# Minibinder design against a DUF2911 domain-containing protein

The target is a DUF2911 domain-containing protein from Chitinophagaceae.

Target sequence: MDMSYYPTGYPVQKIQNKISESLVARVIYGRPQKSNRIIFGELIEYGNVWRLGANEATEIEFFRDVKIGKSKIKKGRYTLYAIPYADKWTIIVNSETDTWGAFKYDIKKDVVRIDVPVQVQTEIIDAFSMAFEKSTGGINLIIAWDAVKVTLPITL

Starting binder: GDSERAYQRFRRFVRRNYDGSDKREFFRRHRDRFRRFVRRFFGDDVDLDDDELRRLFNEFLMDILLS

Predicted structure:
């Protein structure tokens, strides 16, 4: 399991009194490695809901209300899923938490779906990675694995 | 317990026998083995149709291979 924060490095920087910004978001996710496997289109089938990581479901917590696409998202804890396609991913924010994988995925608990384009990378990223970055109107959640990068815009 | 032993047996089988490609063929070839695992792991009264069984197979395969 791994964790990413916005602001970046928040827990350590807060203890060091090096941060004036409030915590905005945290993502907790499994960090599988590609190794010698074919990931997208084989192990992770296109068009199927995927847990966006490994083992336990990926959870995102917002410490304030945010906007994703046209949807207002109340502060709180959510599960992230994705439906990968070759040229886009559908990112899903879902209100059900504490789940294993995507087997019991409940579409009725989706709070937003947003399509994001696939940005094909020349370098292979072996370990599944999620990180936040600052954007003009808020933050981006960057998701990268294998030769794929997608960006989830989150408006503050 | 029985569920944990069943999981470890199925995990070893997957790690020995899945080469990282052609997952649909791997499921077709080993459907009966997986159905036996499901019954041991979830109980004998579990009744999944083929689509549900394949979906659950995909989740366990990802859990085993990506852990």
């Amino acid at each position: 399991m791994d964790m990413s924060y916005y602001p970046t490095g928040y827990p350590v920087q807060k203890i060091q009194n090096k941060i004036s910004e409030s915590l905005v978001a945290r993502v907790i996710y499994g960090r599988p490695q590609k190794s010698n496997r074919i990931i997208f289109g084989e192990l992770i089938e296109y068009g199927n809901v995927w847990r966006l990581g490994a083992n336990e479901a990926t959870e995102i917590e917002f410490f304030r209300d945010v906007k994703i696409g046209k949807s207002k998202i109340k502060k709180g804890r959510y599960t992230l899923y994705a439906i990968p396609y070759a040229d886009k991913w559908t990112i899903i924010v879902n209100s059900e938490t504490d789940t294993w994988g995507a087997f019991k995925y409940d579409i009725k608990k989706d709070v937003v779906r947003i399509d994001v384009p696939v940005q094909v990378q020349t370098e292979i990223i072996d370990a599944f990675s999620m990180a936040f970055e600052k954007s003009t109107g808020g933050i981006n959640l960057i998701i990268a694995w294998d030769a794929v990068k997608v960006t989830l815009p989150i408006t503050l | 317990g029985d569920s944990e032993r069943a999981y470890q047996r199925f995990r070893r089988f997957v790690r020995r026998n899945y080469d990282g490609s052609d997952k649909r063929e791997f499921f077709r070839r080993h459907r009966d083995r997986f159905r036996r695992f499901v019954r041991r792991f979830f109980g004998d009264d579990v009744d999944l149709d083929d689509d549900e069984l394949r979906r659950l197979f995909n989740e366990f395969l990802m859990d085993i291979l990506l852990s």

All structures and effects described here are predictions from a structural model, and none has been verified by measurement.

## 1. N58Y

N58Y, in the binder's helix 3, gives a poorer predicted binder. Neither this variant nor the starting design settles into a reliable position on the target, so contacts cannot explain the difference. The starting design remains the parent sequence.

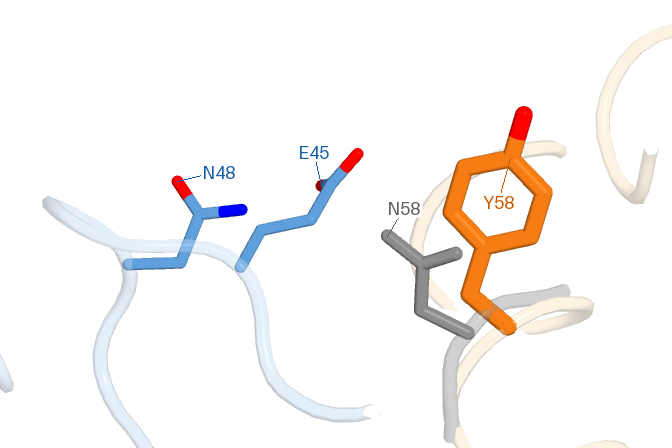
N58Y near target E45 and N48, with the old side chain in gray, the new one in orange and target residues in blue. These views use one predicted model apiece and draw its polar contacts as dashes; the description keeps to bonds found in a majority of the models.

## 2. L66F

L66F, at the end of helix 3, is predicted to strengthen binding. The binder now adopts a well-defined pose, with F66 nestled among target P32, R37, L43, I44, A54 and W145. The aromatic ring probably fills this largely nonpolar pocket better than leucine, anchoring the helix. This variant becomes the parent sequence.

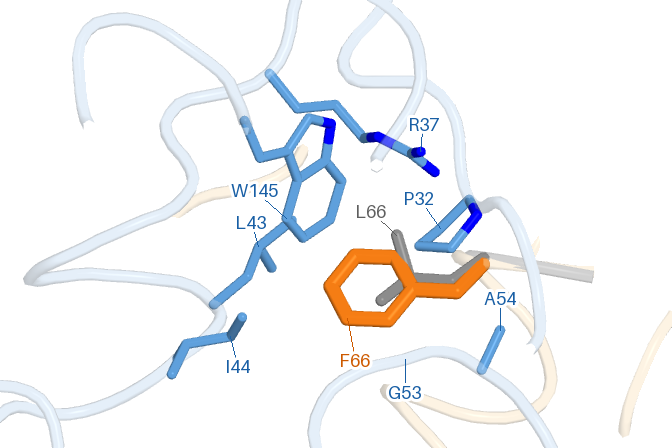
L66F among target P32, R37, L43, I44, A54 and W145.

## 3. E59V, F60L, S67N

Together, E59V, F60L and S67N make a much poorer predicted binder, with no reliable pose. In the parent sequence, E59 of helix 3 forms a salt bridge with target R51, lies along the target's W100–F103 loop and hydrogen-bonds to its backbone at A102. F60 rests on target W100, while the terminal S67 only grazes target N55. Valine cannot make the polar side-chain interactions of E59, a plausible cause, though no substitution is isolated.

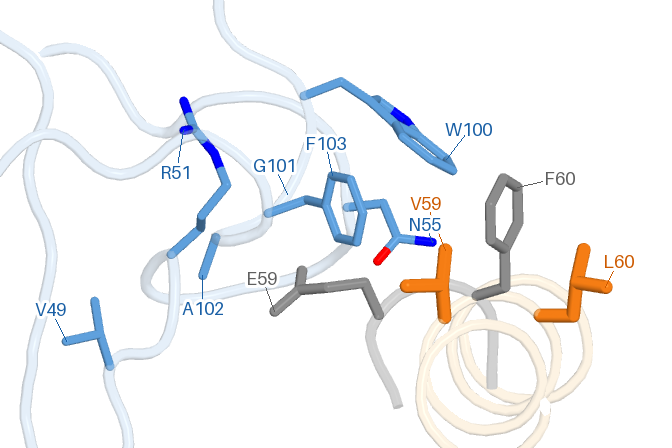
E59V and F60L beside target R51 and the W100–F103 loop.

## 4. D50E, E59D

Predicted binding is essentially unchanged by D50E with E59D. Binder position 50, in helix 3, has no lasting target contact with either side chain. The shorter D59 loses the links to target R51 but hydrogen-bonds to the target backbone at F103 as well as A102, a trade that may roughly balance. The parent sequence stays.

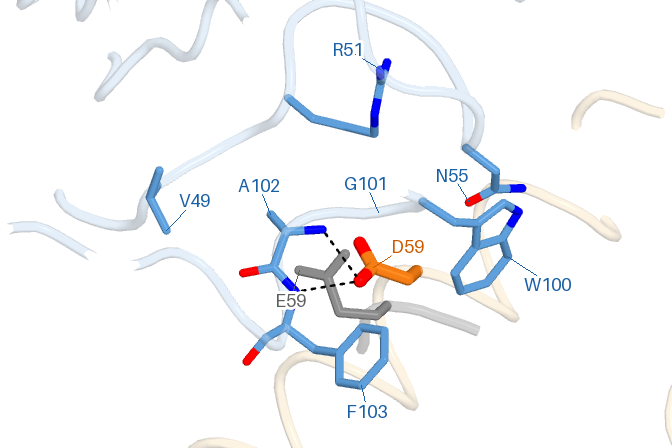
E59D with target R51, N55, A102 and F103.

## 5. K23P, R54Y, E59D

The combination of K23P, R54Y and E59D is predicted to weaken binding and is dropped. K23, in helix 2, forms a salt bridge with target E45 and a hydrogen bond to the backbone of target L43, whereas proline only leans against target E42. Y54, in helix 3, gives up the arginine's salt bridge and merely brushes E45. D59 keeps its pairing with target R51, so the loss of positive partners for E45 is a likelier explanation.

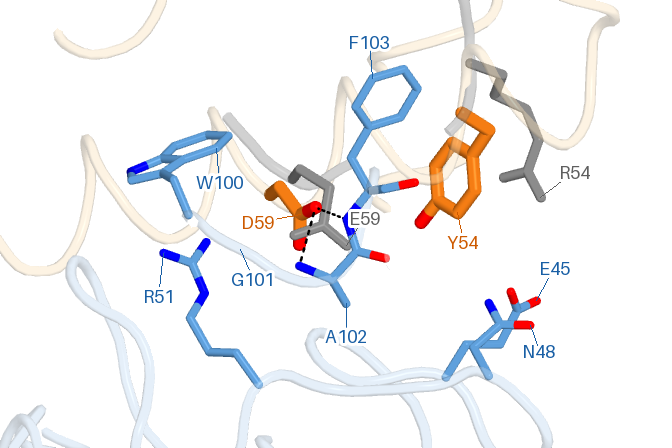
E59D and R54Y with target E45, R51 and the W100–F103 loop.

## 6. D63W, F66D

D63W with F66D is predicted to weaken binding severely, and the defined pose disappears. In the parent sequence, D63 of helix 3 pairs with target R51 and hydrogen-bonds to target N55 and W100. This variant puts a bulky ring into that polar network and a charge into the nonpolar pocket that holds F66. Either mismatch could be enough.

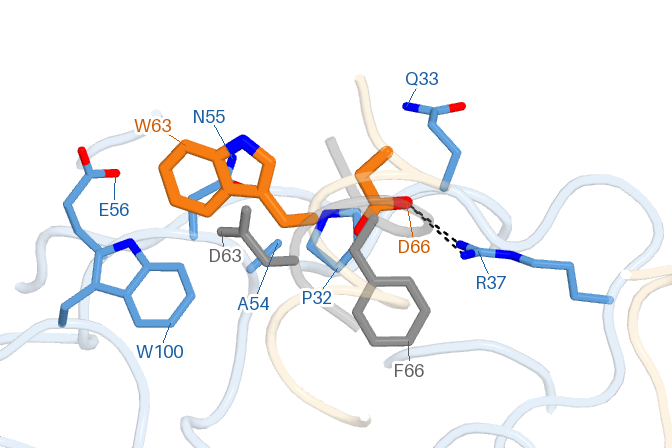
F66D and D63W near target P32, R37, A54, N55 and W100.

## 7. E59Q

E59Q alone yields a poorer predicted binder that no longer docks reliably. Glutamine has nearly the shape of glutamate but no charge. This suggests that the site needs a carboxylate, which can both pair with target R51 and accept strong hydrogen bonds from the target backbone around A102.

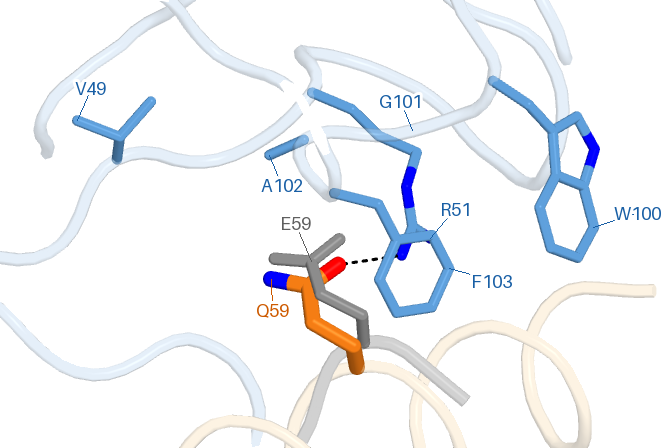
E59Q between target R51 and the W100–F103 loop.

## 8. R55F, F60W

Binding is predicted to weaken with R55F and F60W, both in helix 3. F55 touches target A102 in addition to the F103 that arginine reaches. However, W60 loses the phenylalanine's contact with target W100, and binder E59 draws away from target W100 and G101. The new rings may unsettle the fit along this loop, and neither is kept.

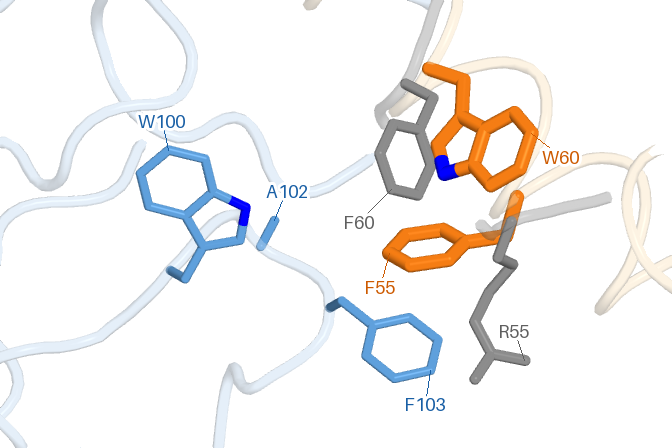
R55F and F60W near target W100, A102 and F103.

## 9. G20Q, E59D, F60V

G20Q, E59D and F60V together leave predicted binding about the same. In a binder loop, Q20 reaches target R37, where glycine only skims target E42. D59 retains the salt bridge to target R51 and adds a hydrogen bond to the backbone of target F103, while the small V60 hardly meets target W100. A ring at position 60 thus seems dispensable in this combination. The parent sequence is unchanged.

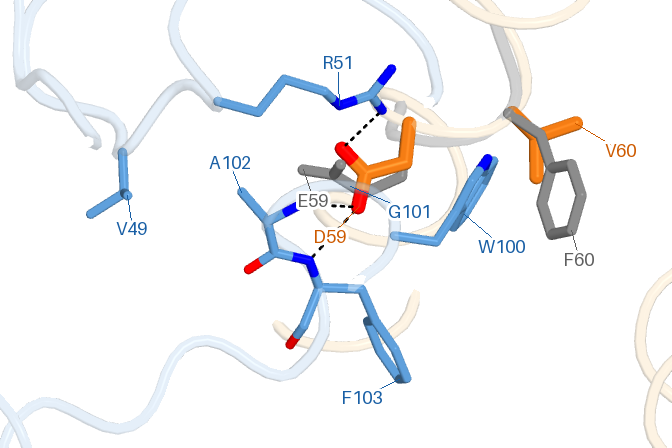
E59D and F60V with target R51 and the W100–F103 loop.

## 10. R54Q, R55E

The variant carrying R54Q and R55E is a poorer predicted binder and lacks a dependable pose. R54Q removes a salt bridge to target E45, and R55E places an acid where arginine lies against target F103. Making this part of helix 3 more negative may be unfavorable so close to E45, but the two effects cannot be separated.

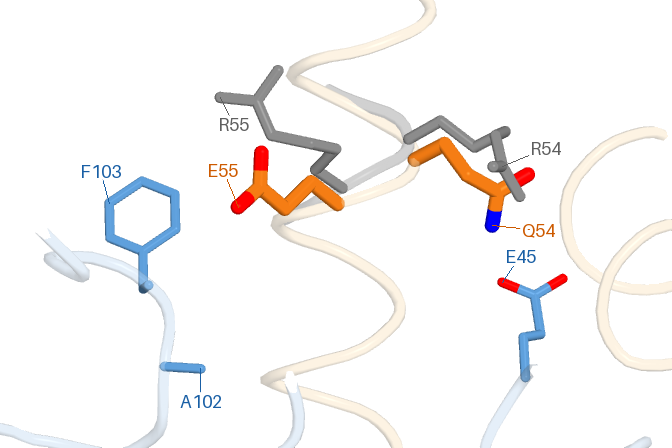
R55E and R54Q near target E45, A102 and F103.

## 11. M62Q

M62Q makes no appreciable difference to predicted binding and is not carried forward. M62, in helix 3, only lightly touches target L43, I44, W50 and R51. Glutamine is similar in length and forms a hydrogen bond to the L43 backbone, which may offset the cost of placing a polar group there.

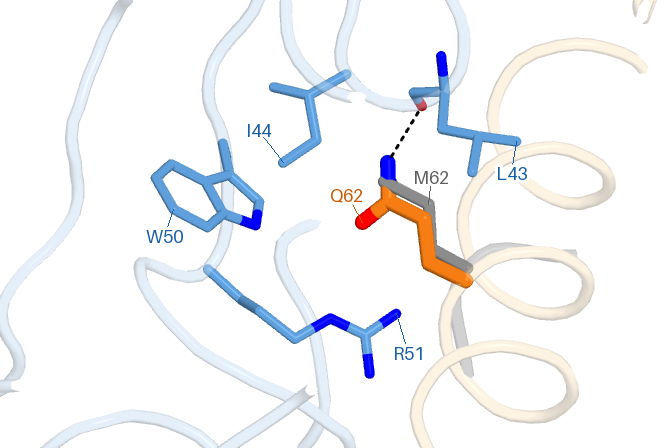
M62Q with target L43, I44, W50 and R51.

## 12. D22K, R54Y, E59D

D22K, R54Y and E59D give a better predicted binder, which becomes the parent sequence. Binder loop position 22 keeps its backbone hydrogen bond to target E42, now with a positive residue beside that acid. Y54 replaces the salt bridge to target E45 with a hydrogen bond and close packing. D59 loses target R51 in this model but hydrogen-bonds to the target backbone at both A102 and F103.

Variant 5 shares R54Y and E59D, so the opposite outcome points to keeping K23, adding K22, or both. Positive charge plausibly suits this acidic target loop.

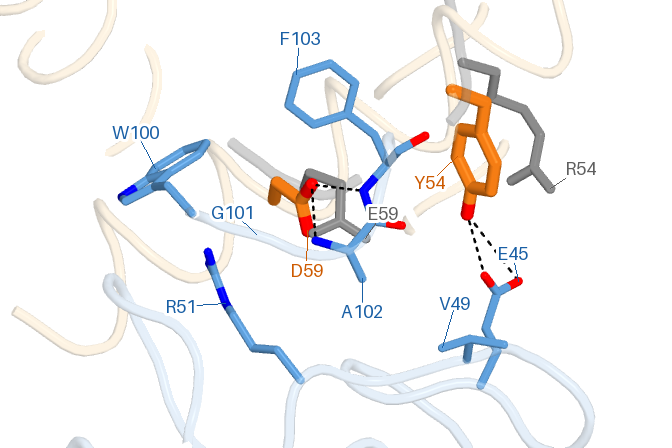
E59D and R54Y with target E45, R51, A102 and F103.

## 13. F10Y, S21E

F10Y with S21E is predicted to strengthen binding, and both are carried forward. Position 10, in helix 1, makes no steady contact before or after, and loop position 21 only grazes target E42 in either form. Elsewhere, binder L61 and M62 settle against target L43 as binder Y18 leaves it. Direct contacts of the substituted residues do not explain the gain, which may reflect a shift in how the binder sits.

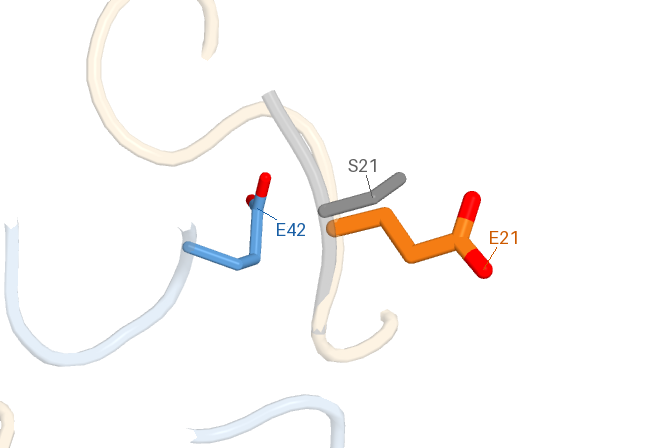
S21E beside target E42.

## 14. S67E

S67E, at the binder's C-terminus, produces a better predicted binder and the next parent sequence. Glutamate, like serine, scarcely touches target N55. Binder L56 gains contact with target W100, while binder D63 loses a hydrogen bond to N55. These changes offer no clear reason for the improvement.

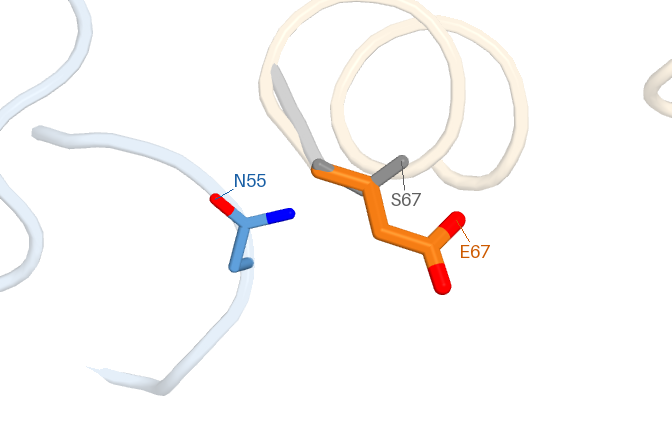
S67E beside target N55.

## 15. K22N, D59R, L61V

Predicted binding is far weaker with K22N, D59R and L61V, and no reliable pose remains. In the current parent sequence, D59 pairs with target R51 and hydrogen-bonds to the target backbone at A102 and F103. Arginine would be expected to repel R51 and cannot accept those bonds, in keeping with variant 7. Removing the positive charge near target E42 and shortening L61, which rests on target L43, may also contribute.

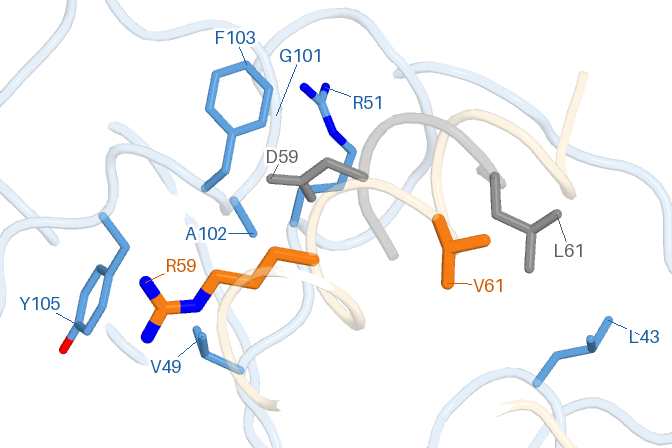
D59R and L61V near target L43, R51, A102 and F103.

## 16. L56M

L56M is predicted to weaken binding, so leucine stays. L56, in helix 3, sits against both target W100 and F103, whereas methionine keeps only F103. Binder M62 also loses touch with target A54. The branched leucine seems to fit the two aromatic rings better than a flexible, unbranched chain does.

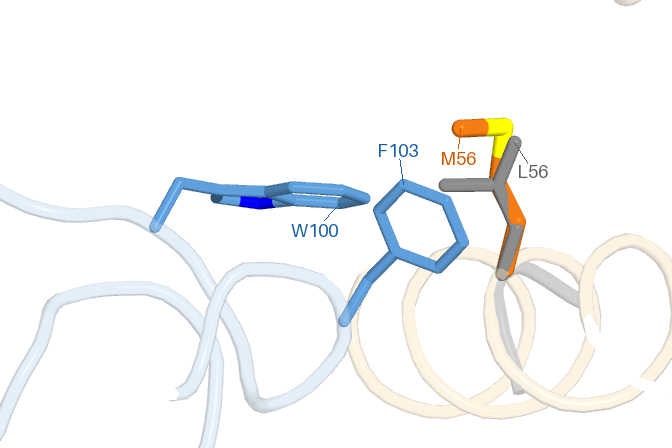
L56M with target W100 and F103.

## 17. E21D

With E21D, predicted binding stays much the same, and the parent sequence is retained. The shorter side chain gives up a faint contact with target E42 and keeps its charge. The length of an acid at this peripheral loop position appears to matter little.

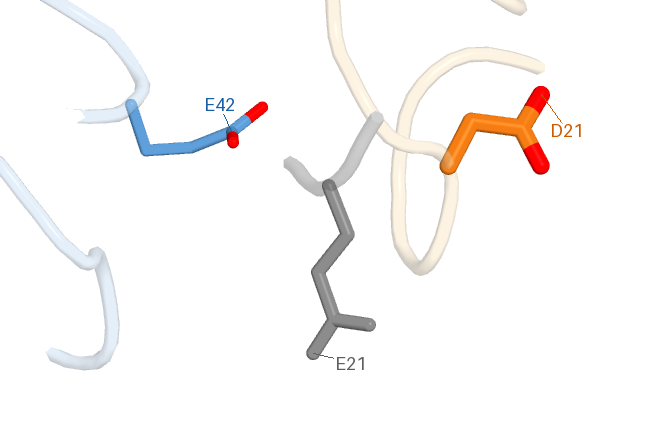
E21D near target E42.

## 18. R55K, M62R

R55K with M62R results in a far poorer predicted binder, without a defined pose. R55 by now only brushes target F103, and lysine preserves its charge. M62, however, lies against target L43, I44 and A54. Neutral glutamine is tolerated there in variant 11, so a larger, charged arginine on this nonpolar patch near target R51 is the likelier cause, though it is not tested alone.

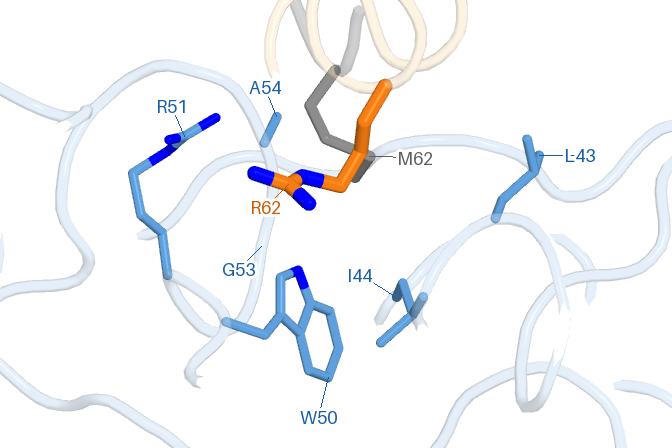
M62R among target L43, I44, R51 and A54.

## 19. F66M

F66M is predicted to weaken binding greatly and is not kept. Methionine still reaches target P32, R37, A54 and W145, but exchanges contact with target L43 for Q33. That modest change does not fully explain so large an effect. Together with variant 2, it suggests that the pocket needs a broad, rigid ring and that hydrophobicity alone is insufficient.

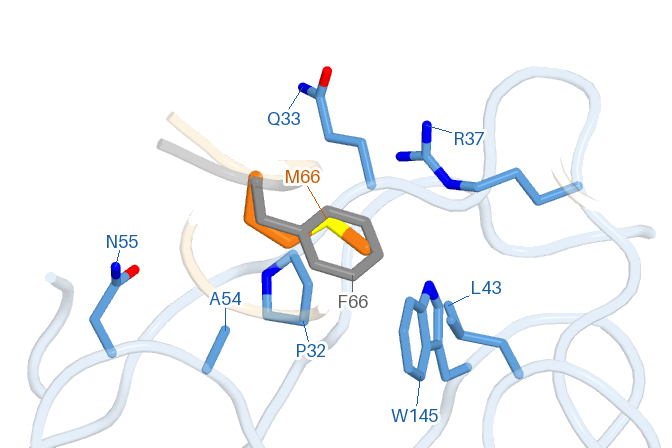
F66M among target P32, Q33, R37, L43, A54 and W145.

## Final design and target preferences

Variant 14 is the best design overall, carrying F10Y, S21E, D22K, R54Y, E59D, L66F and S67E. It has a confidently modelled interface and is a far better predicted binder than the starting design.

Final sequence: GDSERAYQRYRRFVRRNYDGEKKREFFRRHRDRFRRFVRRFFGDDVDLDDDELYRLFNDFLMDILFE

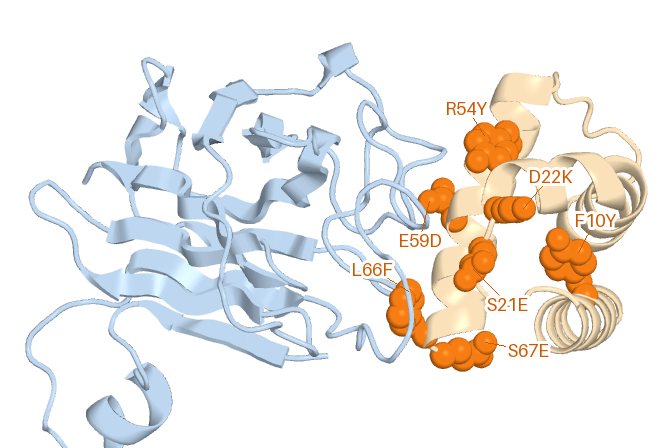
The final complex, with the target in pale blue, the binder in pale orange and side chains that differ from the start as orange spheres.

The predictions favor a binder whose helix 3 alternates nonpolar and acidic contacts. Phenylalanine at binder position 66 anchors it in the pocket formed by target P32, R37, L43, A54 and W145, with binder L61, M62 and L65 covering L43 alongside. Position 59 calls for aspartate or glutamate facing target R51 and the A102–F103 backbone, and binder D63 also engages R51 and W100. Leucine at position 56 fits against target W100 and F103.

The target's acidic E42–E45 loop appears to prefer positive and hydrogen-bonding partners, supplied here by binder K22, K23, R24 and Y54. Binder E67 and the Y10/E21 pair are also favored, for reasons the contacts leave unclear.

The predictions argue against losing the ring at position 66, removing the negative charge at 59 or putting methionine at 56. On the weaker evidence of combined substitutions, they also disfavor arginine at 62, tryptophan at 63 and stripping positive charge from around target E45.